Side-chain changes in a minibinder against a pyrophosphokinase

The target was 2-amino-4-hydroxy-6-hydroxymethyldihydropteridine pyrophosphokinase from Bacteroidota.

Target sequence: MTEGIYLLLGSNLADKKANLTSARKEIDLRLMKESPTSVLRQSTIYETAAWGKTDQPSFYNQVIEVRTNLSPELLLHELLTIEERIGRVRKEKWGARIIDIDILYYHQTILSSVTLQLPHPGIPERRFTLVPLVELAPRFIHPVLNKTQLTLLDECNDPLDVTEAEVKI

Starting binder sequence: RLVRRSEIVAPPLAERVVRQNSFLPPEQIQARLDALAEELGGEYEFRVSRENGTLIAEATDDGDRRRVIAEYRAPR

Here is the predicted structure of the unmutated complex.
């Protein structure tokens, strides 16, 4: 599998499920105004348990597949705008994030600029990213490492537990 | 001190760089943040450090005001 655009959604504050739902809705509605885009598929919502003595709440993560005619850089710009609209606290408290939206893959595109890295550099190192990716696209090829998502998950050394937070809707 | 017209663009981009690369040693994250600052015209300086397992990123504007823009708690 060499075609697909995959995004990672994450939230660890307030109503985490509602934030993920708002992000998917904004992606679907906002990106359609700029070019045809739709959320094609979504993974189960997963929870990453808090480690040790951290005060940080657990994260909910979800991978979605989207279709868009936007270039990778225009897509990034739109996703930043959506994060800002949902988060709206960026002016005073930049450490309090409501929603994170990351581009994991943009088909087989390889980019390494100061503002955008494709594929997302964290993919091989993060179970919270690989578990939902394997659910949607176990055979999708990482264009740099030339490995499937399933192989990357099998090789991942991240010890953080990833469990299902919700039944897939 | 001038009002920042691009304030939202630079700090959110820096936060994303830290988020995407939080698995790397702070020195490598710092190198990417330095490249970002240069690309955006030097209005901001960014600094990243790891203390007690927490990755903290700060932005300093041209008025020497320092603000935390990202905080990741990684137990490793």
């Amino acid at each position: 599998m060499t075609e697909g655009i995959y995004l990672l959604l994450g939230s660890n504050l307030a109503d985490k499920k509602a934030n993920l739902t708002s992000a998917r809705k904004e992606i679907d509605l906002r990106l359609m105004k700029e070019s045809p885009t739709s959320v094609l598929r979504q993974s189960t919502i997963y929870e990453t348990a808090a480690w040790g003595k951290t005060d940080q709440p657990s994260f909910y993560n979800q991978v979605i597949e989207v279709r868009t005619n936007l270039s990778p850089e225009l897509l990034l710009h739109e996703l930043l705008t959506i994060e800002e609209r949902i988060g709206r606290v960026r002016k005073e408290k930049w450490g309090a994030r409501i929603i994170d939206i990351d581009i994991l893959y943009y088909h087989q595109t390889i980019l390494s600029s100061v503002t955008l890295q494709l594929p997302h550099p964290g993919i091989p190192e993060r179970r919270f990213t690989l578990v939902p990716l394997v659910e949607l696209a176990p055979r999708f090829i990482h264009p740099v490492l030339n490995k499937t998502q399933l192989t990357l998950l099998d090789e991942c050394n991240d010890p953080l537990d990833v469990t299902e937070a919700e039944v897939k809707i | 001190r001038l009002v920042r017209r691009s304030e939202i663009v630079a700090p959110p981009l820096a936060e994303r760089v830290v988020r995407q690369n939080s698995f790397l040693p702070p020195e490598q994250i710092q190198a990417r943040l330095d490249a970002l600052a240069e690309e955006l015209g030097g209005e901001y300086e960014f600094r990243v450090s790891r203390e007690n397992g927490t990755l903290i990123a700060e932005a300093t504007d041209d008025g020497d005001r320092r603000r935390v823009i990202a905080e990741y708690r990684a137990p490793r």

All structures and effects described here were computed from models of the binding interface, not measured.

With P12L/E71D, the predicted hold of the binder on the target was essentially unchanged. Leucine in the binder's first helix packed against target L80 and E84, where proline had made no steady contact, while position 71 stayed out of contact. Binder R16 lost its salt bridge to target E83, and binder F23 some packing, possibly offsetting the gain. The starting design remained the current lead.

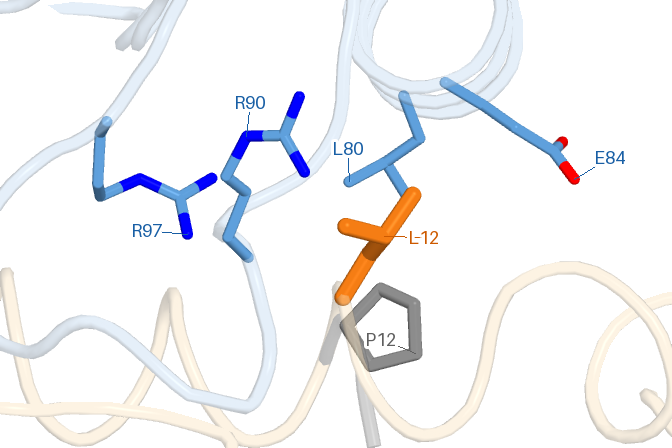
P12L near target L80 and E84, with the old side chain gray, the new one orange and target residues blue. Throughout, dashed lines are the polar contacts of just the one model drawn; the text goes by what most predictions agree on, which may be fewer bonds.

Incorporating Q20L/N21D was predicted to reduce affinity sharply. In the current lead, these first-helix residues made neighboring contacts, Q20 packing against target H120 and P121 and N21 hydrogen-bonding to target Q117. The mutant could not be placed reliably on the target, and neither change could be blamed alone.

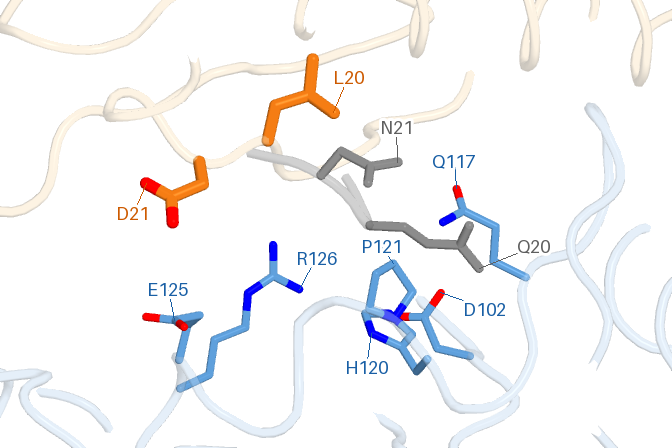
Q20L/N21D, overlaid on the earlier pose, near target Q117, H120 and P121.

The mutant S22A/E39Q/R73M was probably a worse binder, according to the model. Alanine, lacking a hydroxyl, gave up the hydrogen bond from binder loop residue S22 to target R126, a plausible cost. Q39 in the second helix still packed on target V114, and M73 in the terminal loop lay against target W51 and Q56, where arginine had only grazed the surface.

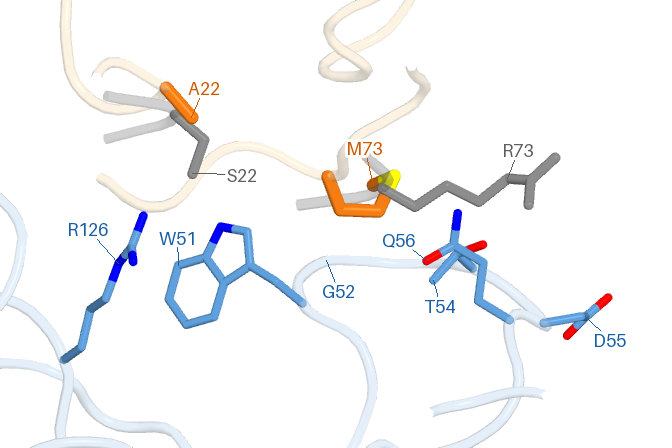
R73M and S22A with target W51, Q56 and R126.

The predicted effect of R16L/N21Y on binding was an improvement, and this mutant became the current lead. Binder R16 had formed salt bridges with target E83 and D102 and a hydrogen bond to the I101 backbone. Leucine gave these up, but kept the packing on target L76 and reached T115. Y21 retained the hydrogen bond to target Q117 and added packing on P121. Binder R19 was also positioned at the acidic patch, so a nonpolar residue at 16 may have been the better complement, although the two changes were not separated.

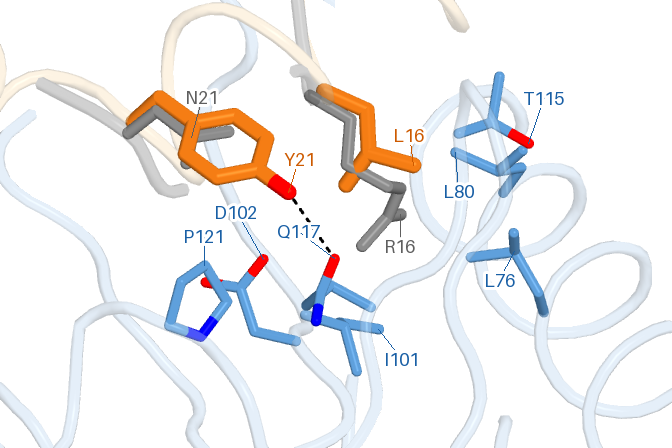
R16L/N21Y with target L76, D102, T115, Q117 and P121.

When V17F was engineered into the first helix, the target was predicted to find the binder a looser partner. Phenylalanine, like valine, only brushed target V114, but the binder shifted. Its L16 left target L76 for L80, and its R19 lost the salt bridge to target D100. The ring appeared to disturb useful contacts while offering little itself.

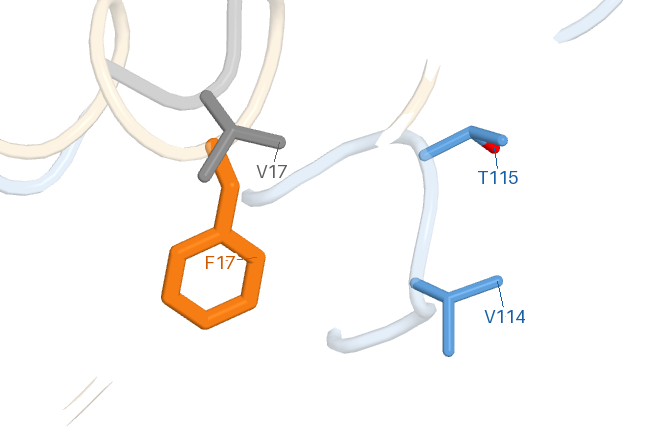
V17F beside target V114 and T115.

The modeled complex suggested that A74L did not appreciably change binding. Neither residue at this position in the binder's terminal loop touched the target steadily, so the added bulk apparently went unused. The current lead was kept.

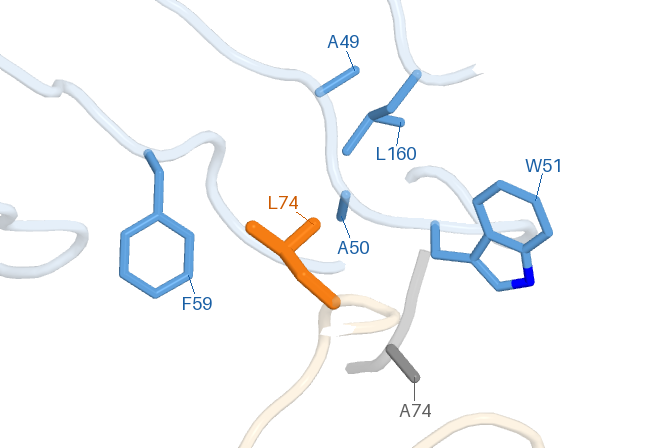
A74L near target W51, F59 and L160, with the old binder overlaid on the new pose.

With Y21L/D61E, the computed hold on the target loosened. Leucine preserved the packing on target P121 but could not hydrogen-bond to Q117. E61, in the binder's second strand, formed a salt bridge with target K93 where aspartate had made no steady contact. That ion pair did not rescue the mutant, and the lost Q117 contact may have mattered more.

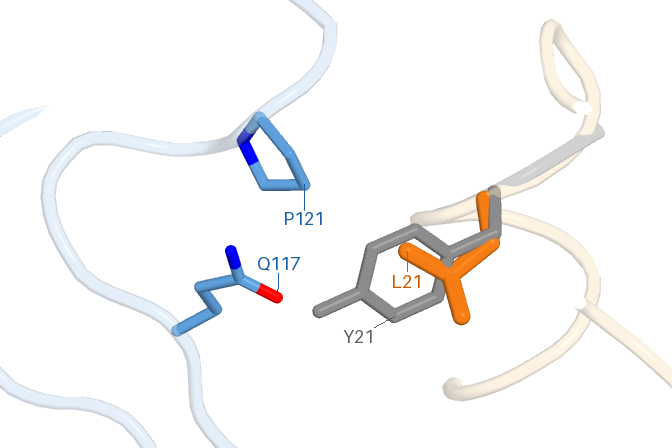
Y21L beside target Q117 and P121.

Incorporating P12S/Y21N was expected to leave affinity about the same, and the current lead stood. Serine hydrogen-bonded to target E84, which proline had scarcely reached. Asparagine kept the bond to target Q117 but lost the P121 packing. A gain at one position may have balanced a loss at the other.

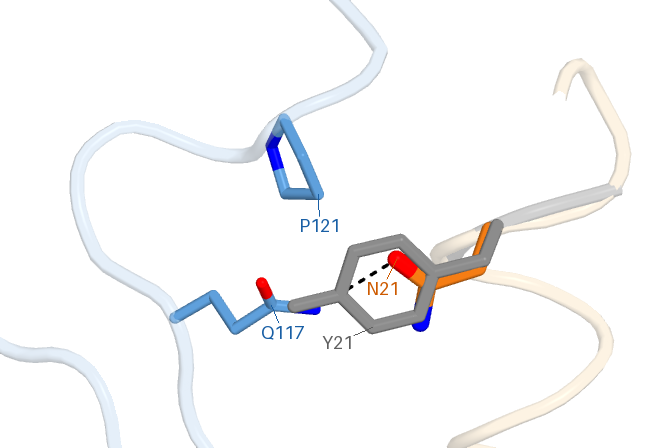
Y21N beside target Q117 and P121.

V3P was probably a neutral change in the model and was not retained. Neither side chain in the binder's opening loop contacted the target steadily. Binder P11 and A59 lost their packing on target W94, without evident cost.

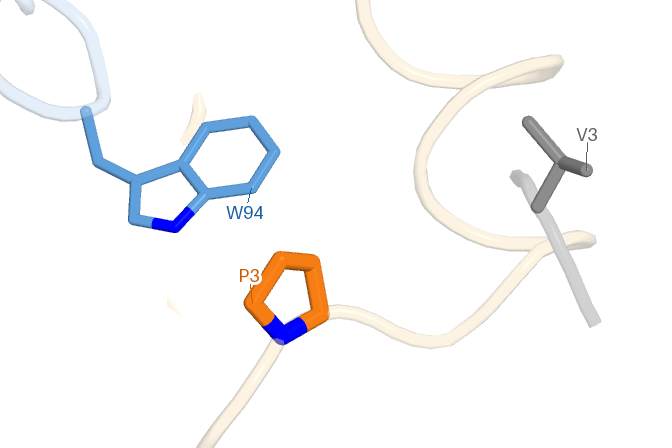
V3P and target W94, with the old binder overlaid on the new pose.

The predicted effect of E15D/S22K/L36F, judged against the current lead, was a large reduction in binding. The shorter D15 in the first helix kept a salt bridge to target R97 but lost the packing there and the bridge to R88. K22 exchanged the hydrogen bond to target R126 for salt bridges with D100 and D102, while F36 in the second helix still packed on V114. The binder moved, and its R19 lost contact with target D100 and R126, suggesting that lysine competed with it for the acidic patch.

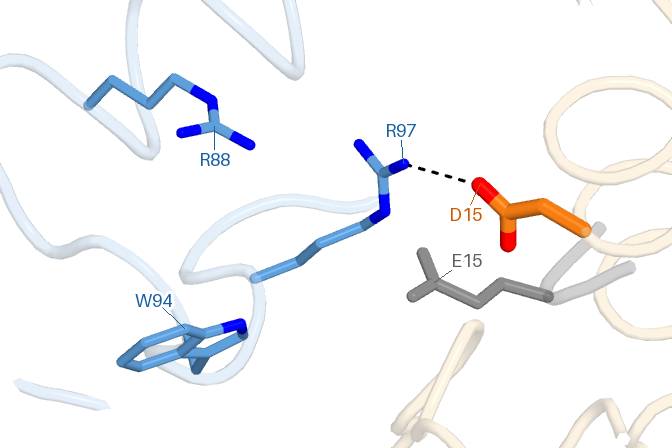
E15D with target R88, W94 and R97.

Engineering in Y21F/F23Y/R76E gave a partner of about the same predicted strength, leaving the current lead in place. F21 packed on target Q117 and P121, so a ring could apparently stand in for the hydrogen bond. In the following loop, Y23 kept the packing on target E125 but traded P121 and G122 for R126. Binder position 76 lost only a marginal contact with target P159.

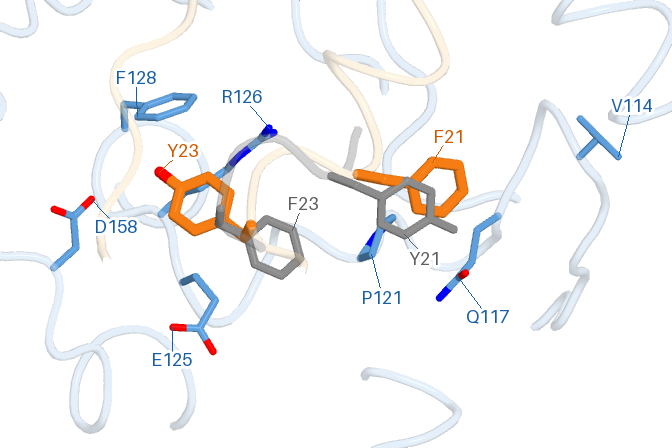
F23Y and Y21F with target Q117, P121, E125 and R126.

Modeling suggested that V17Q/Q20H greatly loosened binding. Binder V17 had hardly touched the target, whereas Q20 had hydrogen-bonded to the target T115 backbone and packed on H120. No dependable arrangement of the complex emerged. As with Q20L/N21D, this accompanied replacement of Q20, but the second change prevented firm attribution.

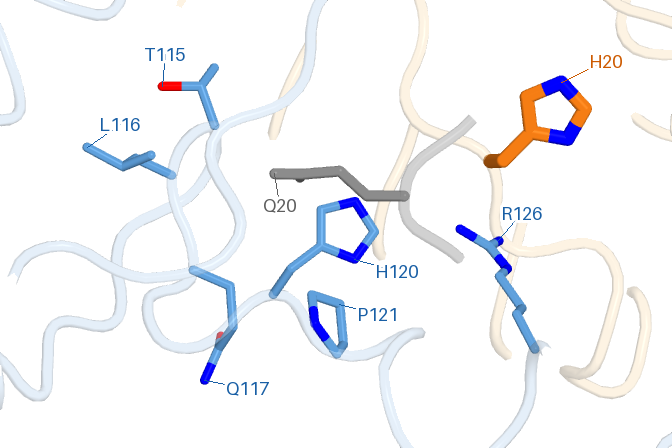
Q20H, overlaid on the earlier pose, near target T115, H120 and P121.

With S6N/A35S, the predicted hold was little changed, and the current lead was kept. Position 6 in the binder's opening loop made no steady contact, and position 35 in the second helix only skimmed target V114 with either residue. Both seemed too peripheral to matter much.

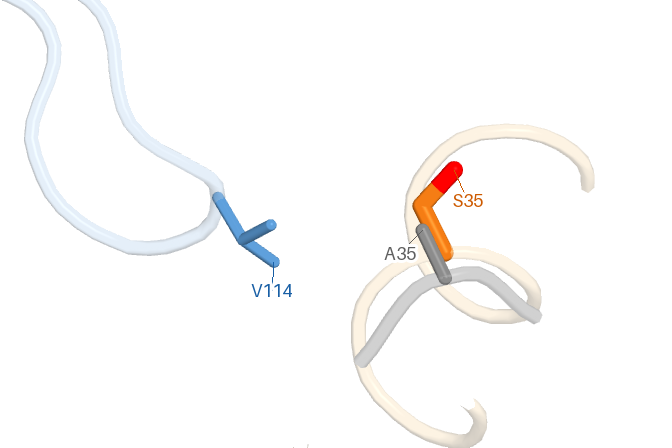
A35S near target V114.

Incorporating L36F/E39A was predicted to reduce affinity. Both original second-helix residues had packed on target V114; phenylalanine still did, but alanine no longer reached it. The binder shifted, and its R19 lost packing on target D102 and its backbone hydrogen bond to R126. The earlier L36F mutant had also shifted, hinting that the ring fitted poorly.

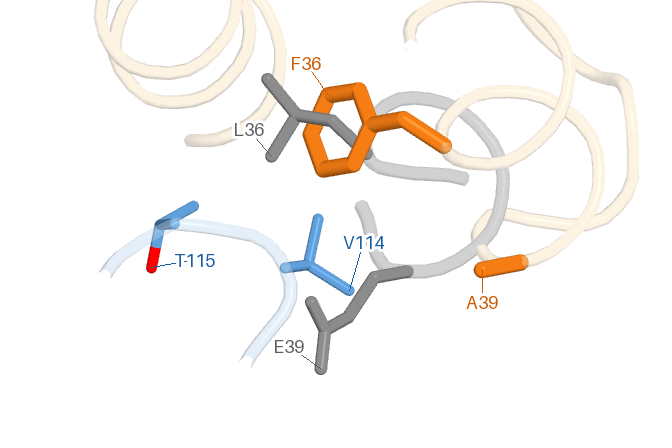
L36F/E39A with target V114 and T115.

The mutant E15R/Y44F/R73P was probably a better binder by prediction, and it became the current lead. Binder E15 had paired with target R88 and R97 but sat near the like-charged E84. Arginine turned that repulsion into a salt bridge and still packed on R97. F44 in the first strand kept tyrosine's packing on target W94. P73 gave up packing and a backbone hydrogen bond at target W51 to lie against A50 and F59. Charge reversal and a stiffer loop were both plausible, unseparated contributors.

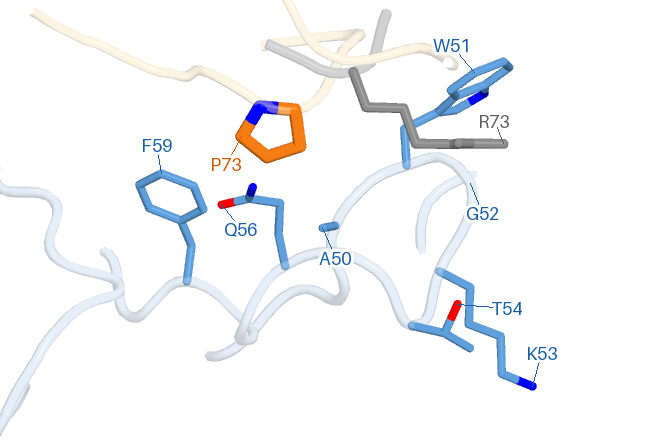
R73P with target A50, W51 and F59.

The effect of Q20E on computed binding, judged against the current lead, was a large reduction. Glutamate still packed on target H120 and P121, and its backbone even hydrogen-bonded to R126, so the contacts did not explain the loss. Burying a charge may have been costly. Since the leucine and histidine mutants had also fared badly, the site may have needed both the shape and the neutral amide of glutamine.

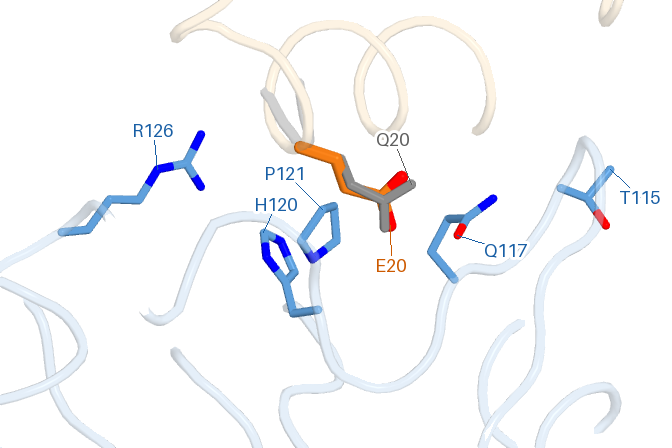
Q20E with target H120, P121 and R126.

When P12T was engineered into the binder, the target was predicted to find it a tighter partner, making it the current lead. Threonine kept the packing that proline now made on target L80 and E84 and added a hydrogen bond to E84. The binder's V9 backbone also bonded to E84, while its I8 and L16 gained packing on target T81 and L80, respectively. Leucine had offered only packing and serine only the hydrogen bond, each in an otherwise altered mutant of unchanged predicted affinity. Threonine's advantage may have been supplying both.

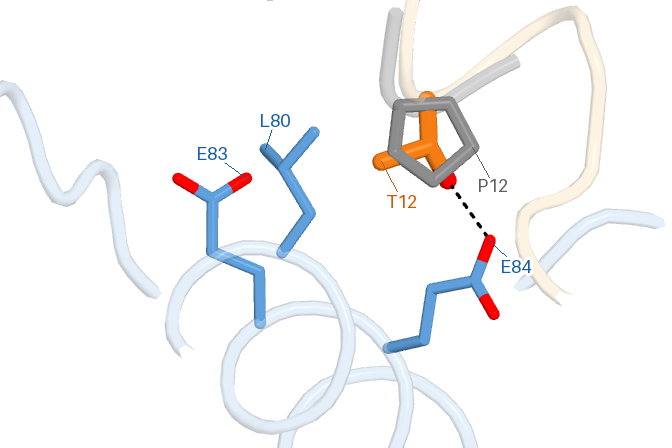
P12T with target L80, E83 and E84.

The best design overall carried P12T/E15R/R16L/N21Y/Y44F/R73P. Its predicted binding was far better than that of the starting design, and its interface was modeled with confidence.

Final binder sequence: RLVRRSEIVAPTLARLVVRQYSFLPPEQIQARLDALAEELGGEFEFRVSRENGTLIAEATDDGDRRRVIAEYPAPR

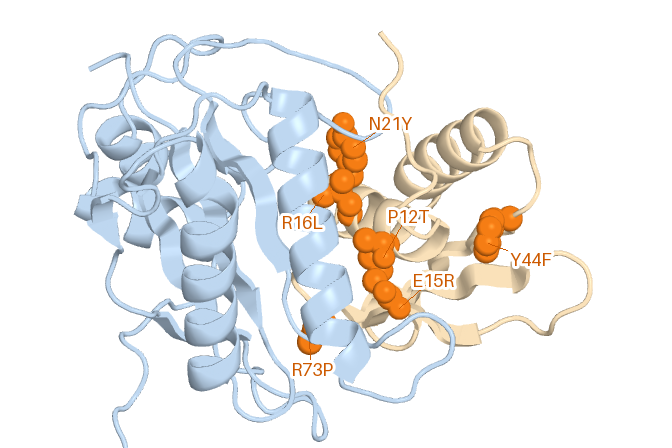
The final complex, with the target pale blue, the binder pale orange and the changed side chains as orange spheres.

The predictions favored an interface built on the binder's first helix. Position 12 suited a small residue able both to pack and to hydrogen-bond at target L80 and E84. Position 15 accommodated a long arginine against target R97, which in the final model bonded to the W94 and G95 backbone. Leucine at 16 covered target L76, L80 and T115, while R19, never itself changed, engaged the acidic E83, D100 and D102. The clearest preference was for glutamine at 20, against target H120 and P121. Position 21 accepted an aromatic ring or an amide at target Q117, followed by serine at 22 for target R126 and an aromatic residue at 23. Further out, binder L36 and E39 rested on target V114, F44 on W94, and P73 on F59.

The predictions disfavored replacing Q20, even with the similarly shaped glutamate, and placing a bulky ring at 17. With less certainty, because the changes came in combination, they also disfavored phenylalanine at 36, loss of the hydroxyl at 22, and new salt bridges gained at the expense of those made by R19. Changes at peripheral binder positions 3, 6, 35 and 74 offered no predicted benefit.